# Variants of an antibody Fv against a bacterial DUF2190 family protein

The target was a bacterial DUF2190 family protein: MANLTASRPDQQKDGILLDVDLAPATKVFSGSIVSTNAAGFAKKGADVAGEKFAGVAMETADSNIAAQSYVRVWREGSFSFPIVGATQAAVGKPVYAVDDNVVGLTTTNLVLVGTVVKFVSATEVRVKI

The starting Fv, with its heavy chain (HC) and light chain (LC) each numbered sequentially, was: VH: QVQLQESGPGLVKPSETLSLTCTVSGFSISKYDWHWVRQAPGKGLEWLGVIHKDGYTDYNTPFTSRLTISVDTSKNQFSLKLSSVTAADTAVYYCARAKRNSLDHWGQGTLVTVSS VL: EIVLTQSPDFQSVTPKEKVTITCRASQSVYKYLHWYQQKPDQSPKLLIKHISELESGIPSRFSGSGSGTDFTLTINSLEAEDAATYYCQQALGQHLTFGQGTKLEIK

The predicted pose of the binder on its target:
Amino acid sequence: MANLTASRPDQQKDGILLDVDLAPATKVFSGSIVSTNAAGFAKKGADVAGEKFAGVAMETADSNIAAQSYVRVWREGSFSFPIVGATQAAVGKPVYAVDDNVVGLTTTNLVLVGTVVKFVSATEVRVKI
Amino acid sequence: QVQLQESGPGLVKPSETLSLTCTVSGFSISKYDWHWVRQAPGKGLEWLGVIHKDGYTDYNTPFTSRLTISVDTSKNQFSLKLSSVTAADTAVYYCARAKRNSLDHWGQGTLVTVSS
Amino acid sequence: EIVLTQSPDFQSVTPKEKVTITCRASQSVYKYLHWYQQKPDQSPKLLIKHISELESGIPSRFSGSGSGTDFTLTINSLEAEDAATYYCQQALGQHLTFGQGTKLEIK
């Protein structure tokens, strides 16, 4: 047992941005959906079992470039995404990665991106991650 | 194995409420999404709506003012209520399970006739 | 709403021949297209999910192909028991939609 026996001092980080190590031979584009694979490395967002949403890429990163071993992602905020077949009733509902660009309400593996906060059109929503 | 069985009145008068229950056996209702689909005689399949495992509902646009889908987890059942029915609502009504985005288990269907 | 249009509406078919049924979506549904079989007086049955993945227990004579907006269901050697109505269905939009159906009958 290693439970705390006293208060822990800690330095708060704001948590808005996170650097995630890139998988080998991987490029992600600024503004894209980023997922982590089962080993915890960043890759392009996709509808893949066992993968988790990491954030929205703040910048383009390519692990084939020597100095780019990670991607900085937004962990908070709202972002616009293409969607298929949305209505106003999508507001308040979860959306999932289809690929690194598009979100869907009924994907297969349910890689959660966030919650719809604004219906823009049948093909565009704003999502809080 | 999952089994679904629709039940309810087979005859409903115009302007009244059609009420059906789907009894689920073989799995906990709280783990999946549950759909209602209907088929008018000699016609194709028409999706009515879904209740998601997290409690959210989605209804097909023509039905948003008349349709209610609900779940009773203690009885492992979900239900459909369709108000203000007309003869156009005469159909076979199916309940179905969605594991993710496909309807992999269907009830046998129940014919509901709307007639005065 | 995502509209699915099947072709043909009806086809009279001979056993052991190859049959193809098409489904066209009004917009891309990516991989989220499924096929169902409904025999007379029976509930629909899931045949194929995600364009080409056969559901467990479905005979290998059934296959699916396509991408984006254009999809095909193929029965490579028709059997008499395959006389049924076939539906495509998209599951990417907020509301699910079905094609109008394709009825196959035995000559």

However plausible, the structures and binding effects described here were all computed, not measured.

## LC K31V and LC G93Y

After LC K31V and LC G93Y, the binder was predicted to hold the target far more loosely than the starting design, our first parent sequence. LC Lys31, in CDR-L1, had formed a salt bridge with target Asp47, while LC Gly93, in CDR-L3, had grazed target Val84, Gly85 and Thr106. The mutant could not be placed reliably, so a lost charge and an oversized ring were only suspects.

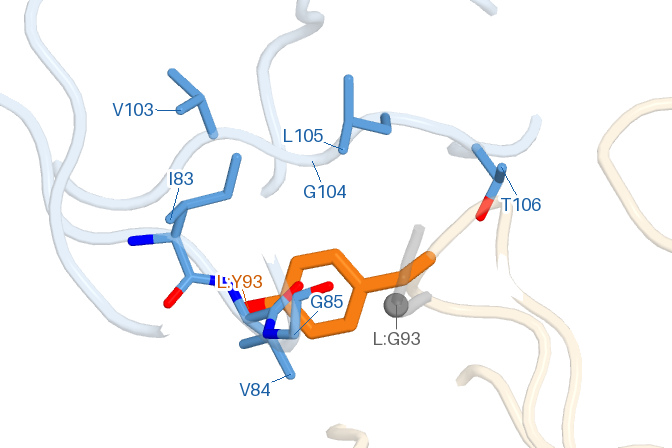
LC G93Y overlaid on the parent's pose near target Val84, Gly85 and Thr106, with the old residue gray, the new one orange and the target blue. Here and below, any dashes link polar atoms that lie close in one sampled model; the text goes by what most predictions agree on, which may be fewer bonds.

## HC N101Y

With HC N101Y, in CDR-H3, the modelled complex was less stable than the parent's. The asparagine had hydrogen-bonded to the backbone of target Thr106 and rested against Thr106 and Thr107. Perhaps a small amide suited this loop better than a ring, but the mutant's binding geometry was too uncertain to say.

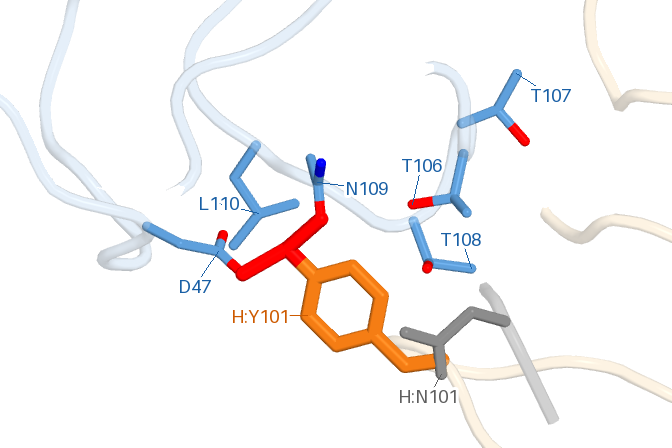
HC N101Y beside target Thr106, Thr107 and Thr108.

## LC L92I and LC G93A

Introducing LC L92I and LC G93A into CDR-L3 raised the predicted affinity, and this mutant became the parent sequence. LC Leu92 had touched target Val84 and made a backbone hydrogen bond to target Thr106. Isoleucine lacked that bond but reached both target Val84 and Val98. LC Ala93, like the glycine, only skimmed the surface.

Elsewhere, LC Lys31 gained packing against target Asp47 and a hydrogen bond to its backbone, while HC Asp58 lost its packing against target Lys93. Wider hydrophobic contact may have helped, although neither mutation was tried alone.

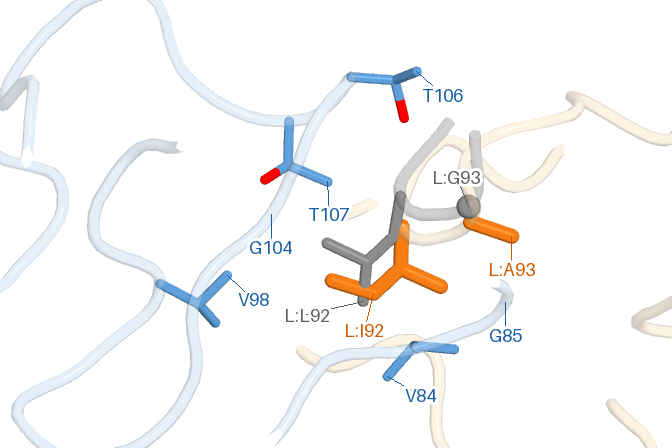
LC L92I and LC G93A near target Val84, Gly85, Val98 and Thr106.

## HC N101Y, again

After HC N101Y, the binder was expected to grip more loosely than the new parent sequence. Here the asparagine had only brushed target Thr107, and tyrosine lay against target Thr106. LC Tyr30 and LC His50 even gained contacts, with target Val84 and Thr108 respectively. But HC Asp58 lost its salt bridge to target Lys93, so fitting the ring in may have cost something elsewhere.

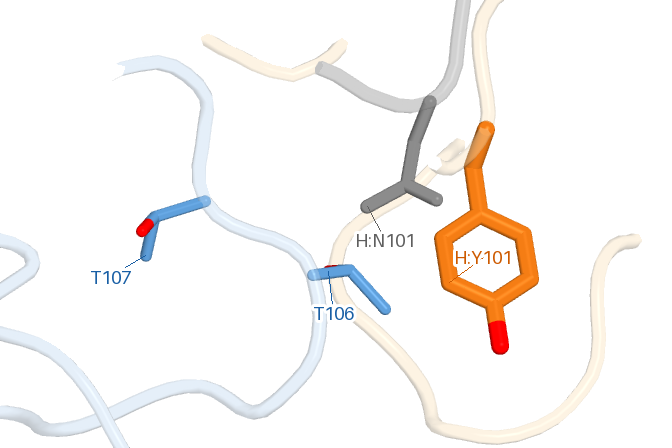
HC N101Y next to target Thr106 and Thr107.

## LC H95Y

Once the binder acquired LC H95Y, the computed complex was more stable, and the mutation joined the parent sequence. This CDR-L3 histidine had hardly reached target Thr87. Tyrosine both leaned on that threonine and hydrogen-bonded to it, and LC Tyr30 picked up target Val84. The longer, hydroxyl-tipped side chain plausibly closed a gap.

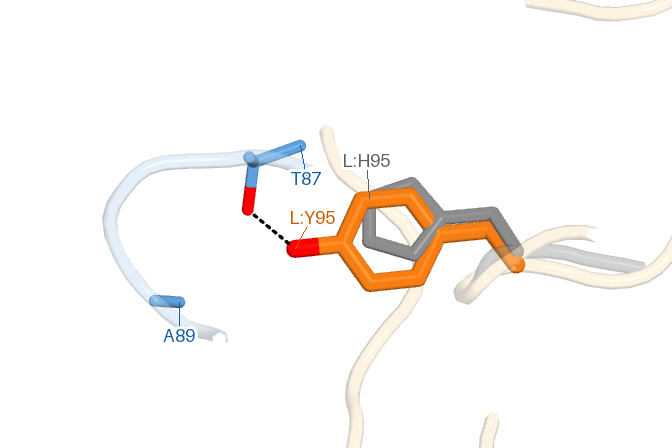
LC H95Y with target Thr87 and Ala89.

## HC K99D

Introducing HC K99D left the predicted affinity about the same, so the parent sequence stayed. Neither lysine nor aspartate kept up any contact with the target from this CDR-H3 position, which probably explained why a charge reversal mattered so little. Its neighbour HC Arg100 did settle against target Thr108, with no clear benefit.

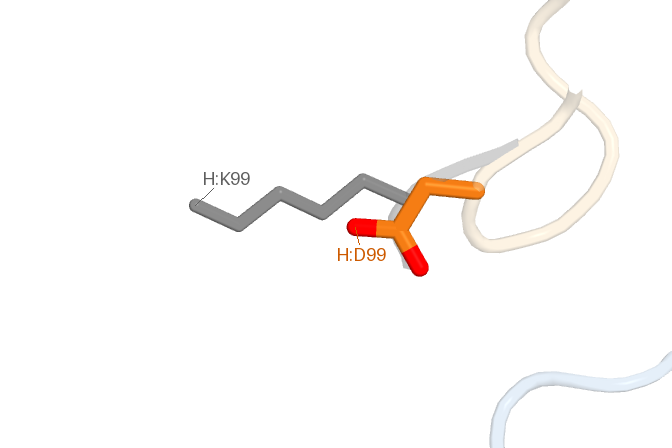
HC K99D, with no target residue near enough to draw.

## HC Y56R and LC Y32M

After HC Y56R and LC Y32M, the modelled hold was far looser than the parent's. HC Tyr56, in CDR-H2, had lain against target Lys93 and Pro94; arginine made only glancing contact, and put a positive charge near that lysine. LC Tyr32, in CDR-L1, had hydrogen-bonded to target Asp47 and packed against Asp47, Val98 and Thr108; methionine met only target Thr107.

LC Lys31 also lost its packing and hydrogen bond with target Asp47, and LC Tyr95 its hydrogen bond to target Thr87. Either substitution could have contributed.

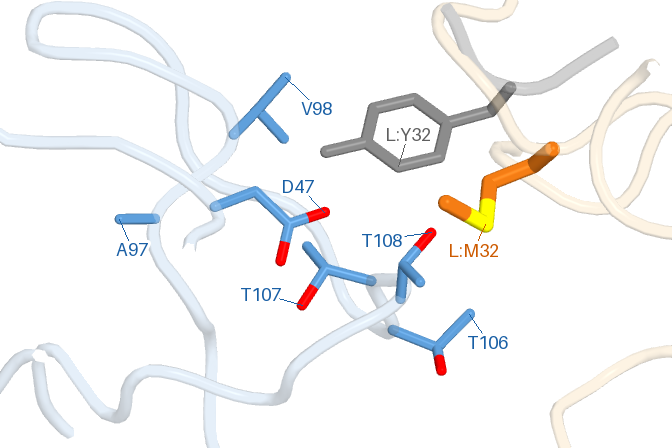
LC Y32M among target Asp47, Val98, Thr107 and Thr108.

## HC Y56F and LC Y95P

With HC Y56F and LC Y95P, the complex was predicted to be much less stable. HC Phe56 retained just a faint touch on target Pro94, and LC Pro95 gave up the tyrosine's hold on target Thr87. Backbone hydrogen bonds from HC Thr57 to target Lys93 and from LC Gln94 to target Gly85 disappeared, as did contact between LC Ile2 and target Val84. Proline may have distorted CDR-L3, though the missing hydroxyl at HC position 56 could also have mattered.

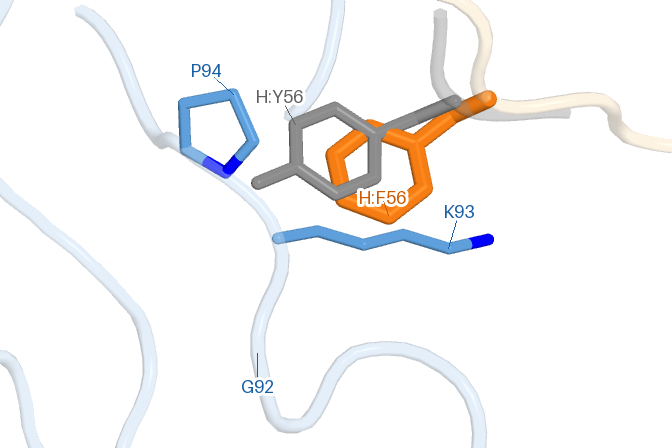
HC Y56F beside target Gly92, Lys93 and Pro94.

## HC D54L and HC K99D

Introducing HC D54L and HC K99D raised the computed affinity, and both entered the parent sequence. In CDR-H2, HC Asp54 had grazed target Tyr96, and leucine lightly touched both that ring and target Pro94. HC Asp99 just reached target Thr108, where the lysine had made no lasting contact, and HC Arg100 again packed against that threonine.

Remember that HC K99D alone had changed little. That pointed to the leucine, or to the pair together. A nonpolar side chain might suit those two rings, but such light contacts did not fully explain the gain.

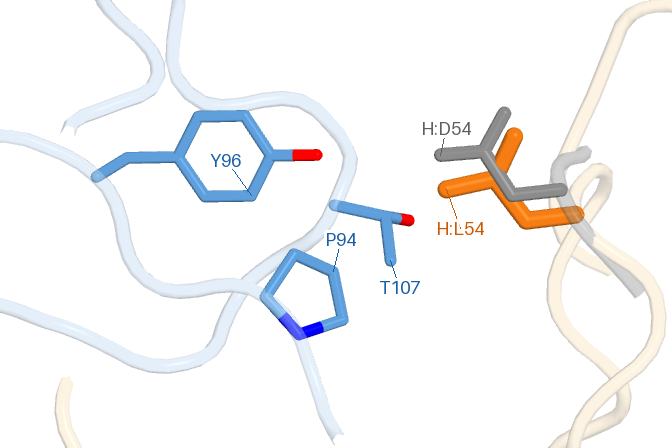
HC D54L near target Pro94, Tyr96 and Thr107.

## HC D33L and HC D58W

After HC D33L and HC D58W, the binder was expected to hold on far more weakly than the updated parent sequence. HC Asp33, in CDR-H1, had hydrogen-bonded to target Thr107, and HC Asp58, in CDR-H2, had paired with the charge of target Lys93. No dependable arrangement emerged for the mutant, but presumably neither hydrophobic replacement could do a carboxylate's job.

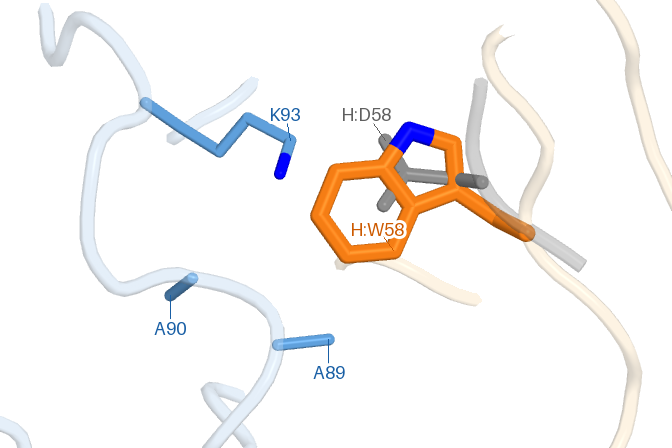
HC D58W with target Ala89, Ala90 and Lys93.

## LC Y32L

When the binder acquired LC Y32L, the modelled complex became far less stable. Tyrosine had offered a hydrogen bond to target Asp47 and a packing surface to target Val98. Leucine lay against target Thr106 and Thr107 instead, and the salt bridge from LC Lys31 to target Asp47 went too. Like methionine earlier, it apparently could not replace a ring and hydroxyl serving two partners.

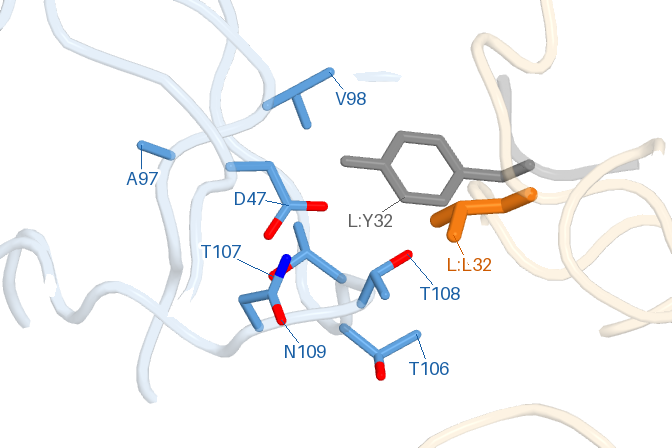
LC Y32L among target Asp47, Val98, Thr106 and Thr107.

## HC H52E and HC R100Y

Introducing HC H52E and HC R100Y sharply lowered the predicted affinity. HC His52, in CDR-H2, had packed against and hydrogen-bonded to target Thr107; glutamate found no lasting partner. HC Arg100 had made a salt bridge to target Asp47, a backbone hydrogen bond to target Thr108, and packing contacts with target Thr108 and Leu110. Tyrosine kept only the packing against that threonine. Both positions lost contacts, so the blame could not be divided.

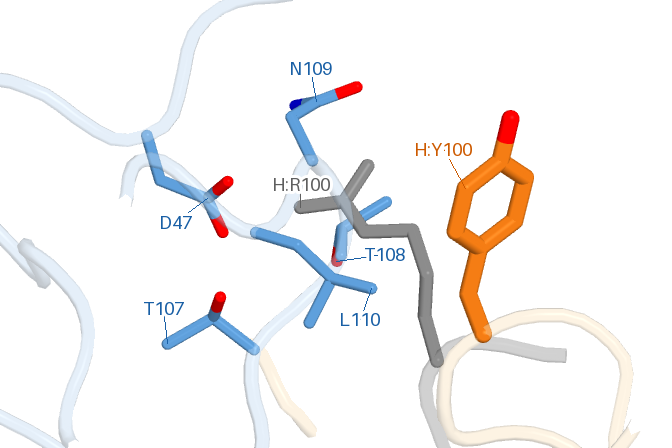
HC R100Y near target Asp47, Thr108 and Leu110.

## HC D58L and HC R100K

After HC D58L and HC R100K, the computed grip was much looser than the parent's. HC Leu58 touched target Lys93 but could not form the aspartate's salt bridge. HC Lys100, although still positive, lost arginine's bridge to target Asp47 and kept only packing against target Thr108, perhaps for lack of reach. HC Thr57 also lost its backbone bond to target Lys93, and HC Asn101 its contact with target Thr106.

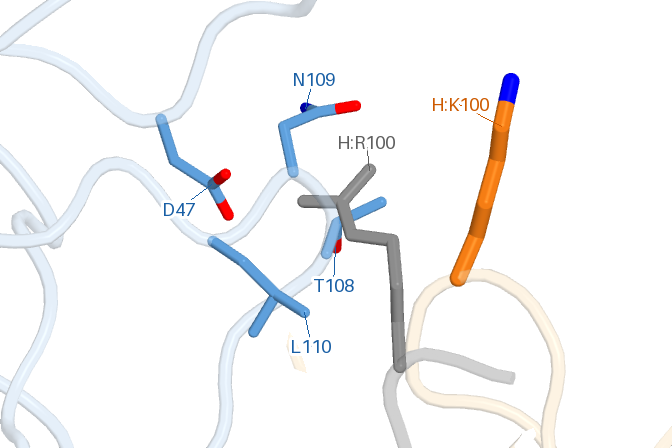
HC R100K beside target Asp47, Thr108 and Leu110.

## HC D58I

With HC D58I, the complex was expected to be far less stable. This mutation by itself removed the acidic partner of target Lys93. How the mutant sat on the target remained unresolved, but a need for that salt bridge would also fit the tryptophan and leucine mutants.

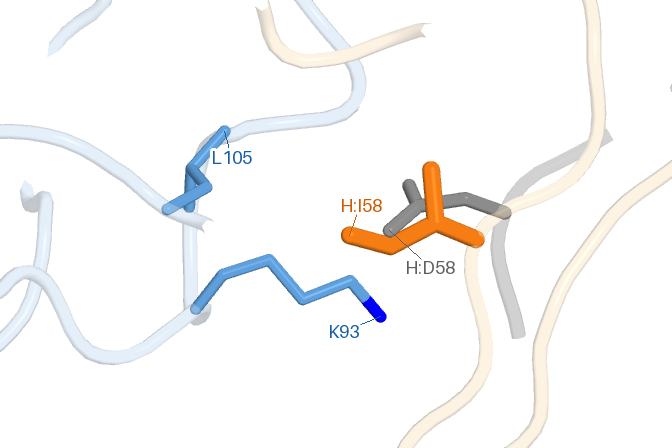
HC D58I with target Lys93 and Leu105.

## HC N101H and LC Y30L

Introducing HC N101H and LC Y30L greatly reduced the modelled affinity. HC Asn101 had touched target Thr106 and made a backbone hydrogen bond to target Thr108. Histidine actually did more, packing against target Thr106 and Thr107 and bonding to both backbone and side chain of target Thr108.

In CDR-L1, however, LC Tyr30 had covered target Val84, Val98 and Val102, whereas leucine scarcely reached Val98. Uncovering those valines seemed the likelier cause, though a cost from histidine could not be excluded.

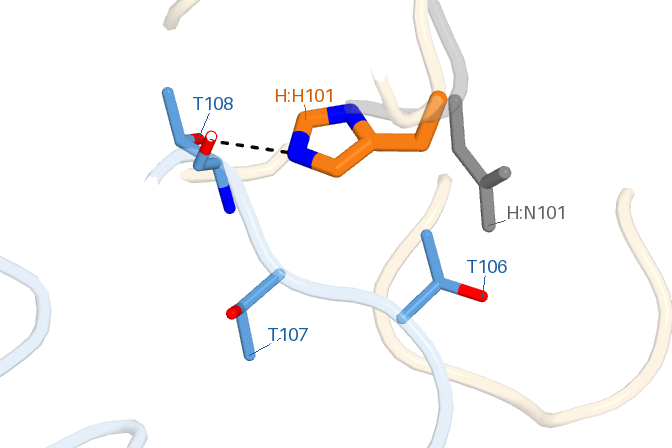
HC N101H along target Thr106, Thr107 and Thr108.

## LC Y95P

After LC Y95P, the binder was predicted to hold the target far more loosely than the parent sequence. Proline removed the side chain that had packed against and hydrogen-bonded to target Thr87, and may have constrained the loop as well. There was no trustworthy placement to separate these explanations, but proline evidently did harm even without HC Y56F.

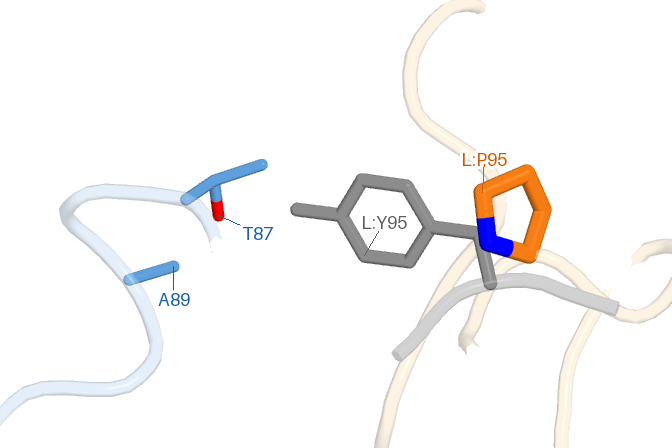
LC Y95P near target Thr87 and Ala89.

## The design with HC D54L, HC K99D, LC L92I, LC G93A and LC H95Y

The best design carried these five mutations, had a confidently modelled interface, and was predicted to bind far better than the start: VH: QVQLQESGPGLVKPSETLSLTCTVSGFSISKYDWHWVRQAPGKGLEWLGVIHKLGYTDYNTPFTSRLTISVDTSKNQFSLKLSSVTAADTAVYYCARADRNSLDHWGQGTLVTVSS VL: EIVLTQSPDFQSVTPKEKVTITCRASQSVYKYLHWYQQKPDQSPKLLIKHISELESGIPSRFSGSGSGTDFTLTINSLEAEDAATYYCQQAIAQYLTFGQGTKLEIK

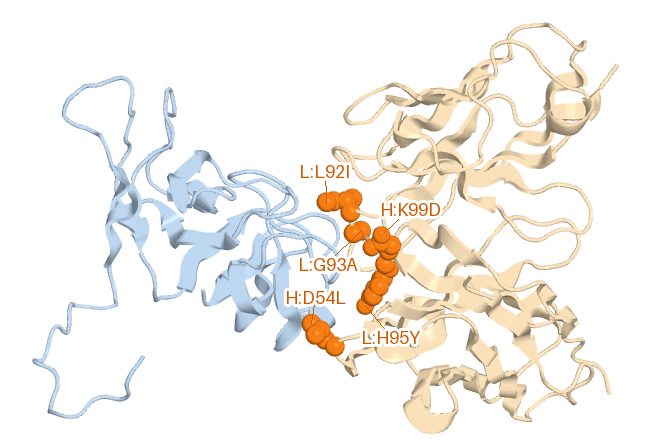
The whole final complex, with the target pale blue, the binder pale orange and the side chains that differ from the start as orange spheres.

So what did this target want? The predictions favored opposite charges facing its charged residues: HC Asp58 for target Lys93, and HC Arg100 and LC Lys31 for target Asp47. They also favored tyrosines that could both pack and hydrogen-bond, with LC Tyr32 spanning target Asp47 and Val98, and LC Tyr95 on target Thr87. Single mutations made the case most directly for HC Asp58, LC Tyr32 and LC Tyr95.

Around these, the favored design covered the target's valines with LC Tyr30 and LC Ile92, and set HC Tyr56 and HC Leu54 by target Pro94. Compact polar residues, HC Asp33, His52 and Asn101, met the target's Thr106 to Thr108 loop, while LC Gln94 bonded to target Gly85 and Thr87.

The predictions argued against hydrophobic residues at HC 58, aliphatic ones at LC 32, proline at LC 95 and tyrosine at HC 101. More tentatively, since the evidence came from paired mutations, they favored keeping LC 93 small and not giving up the arginine at HC 100 or the tyrosines at LC 30 and HC 56.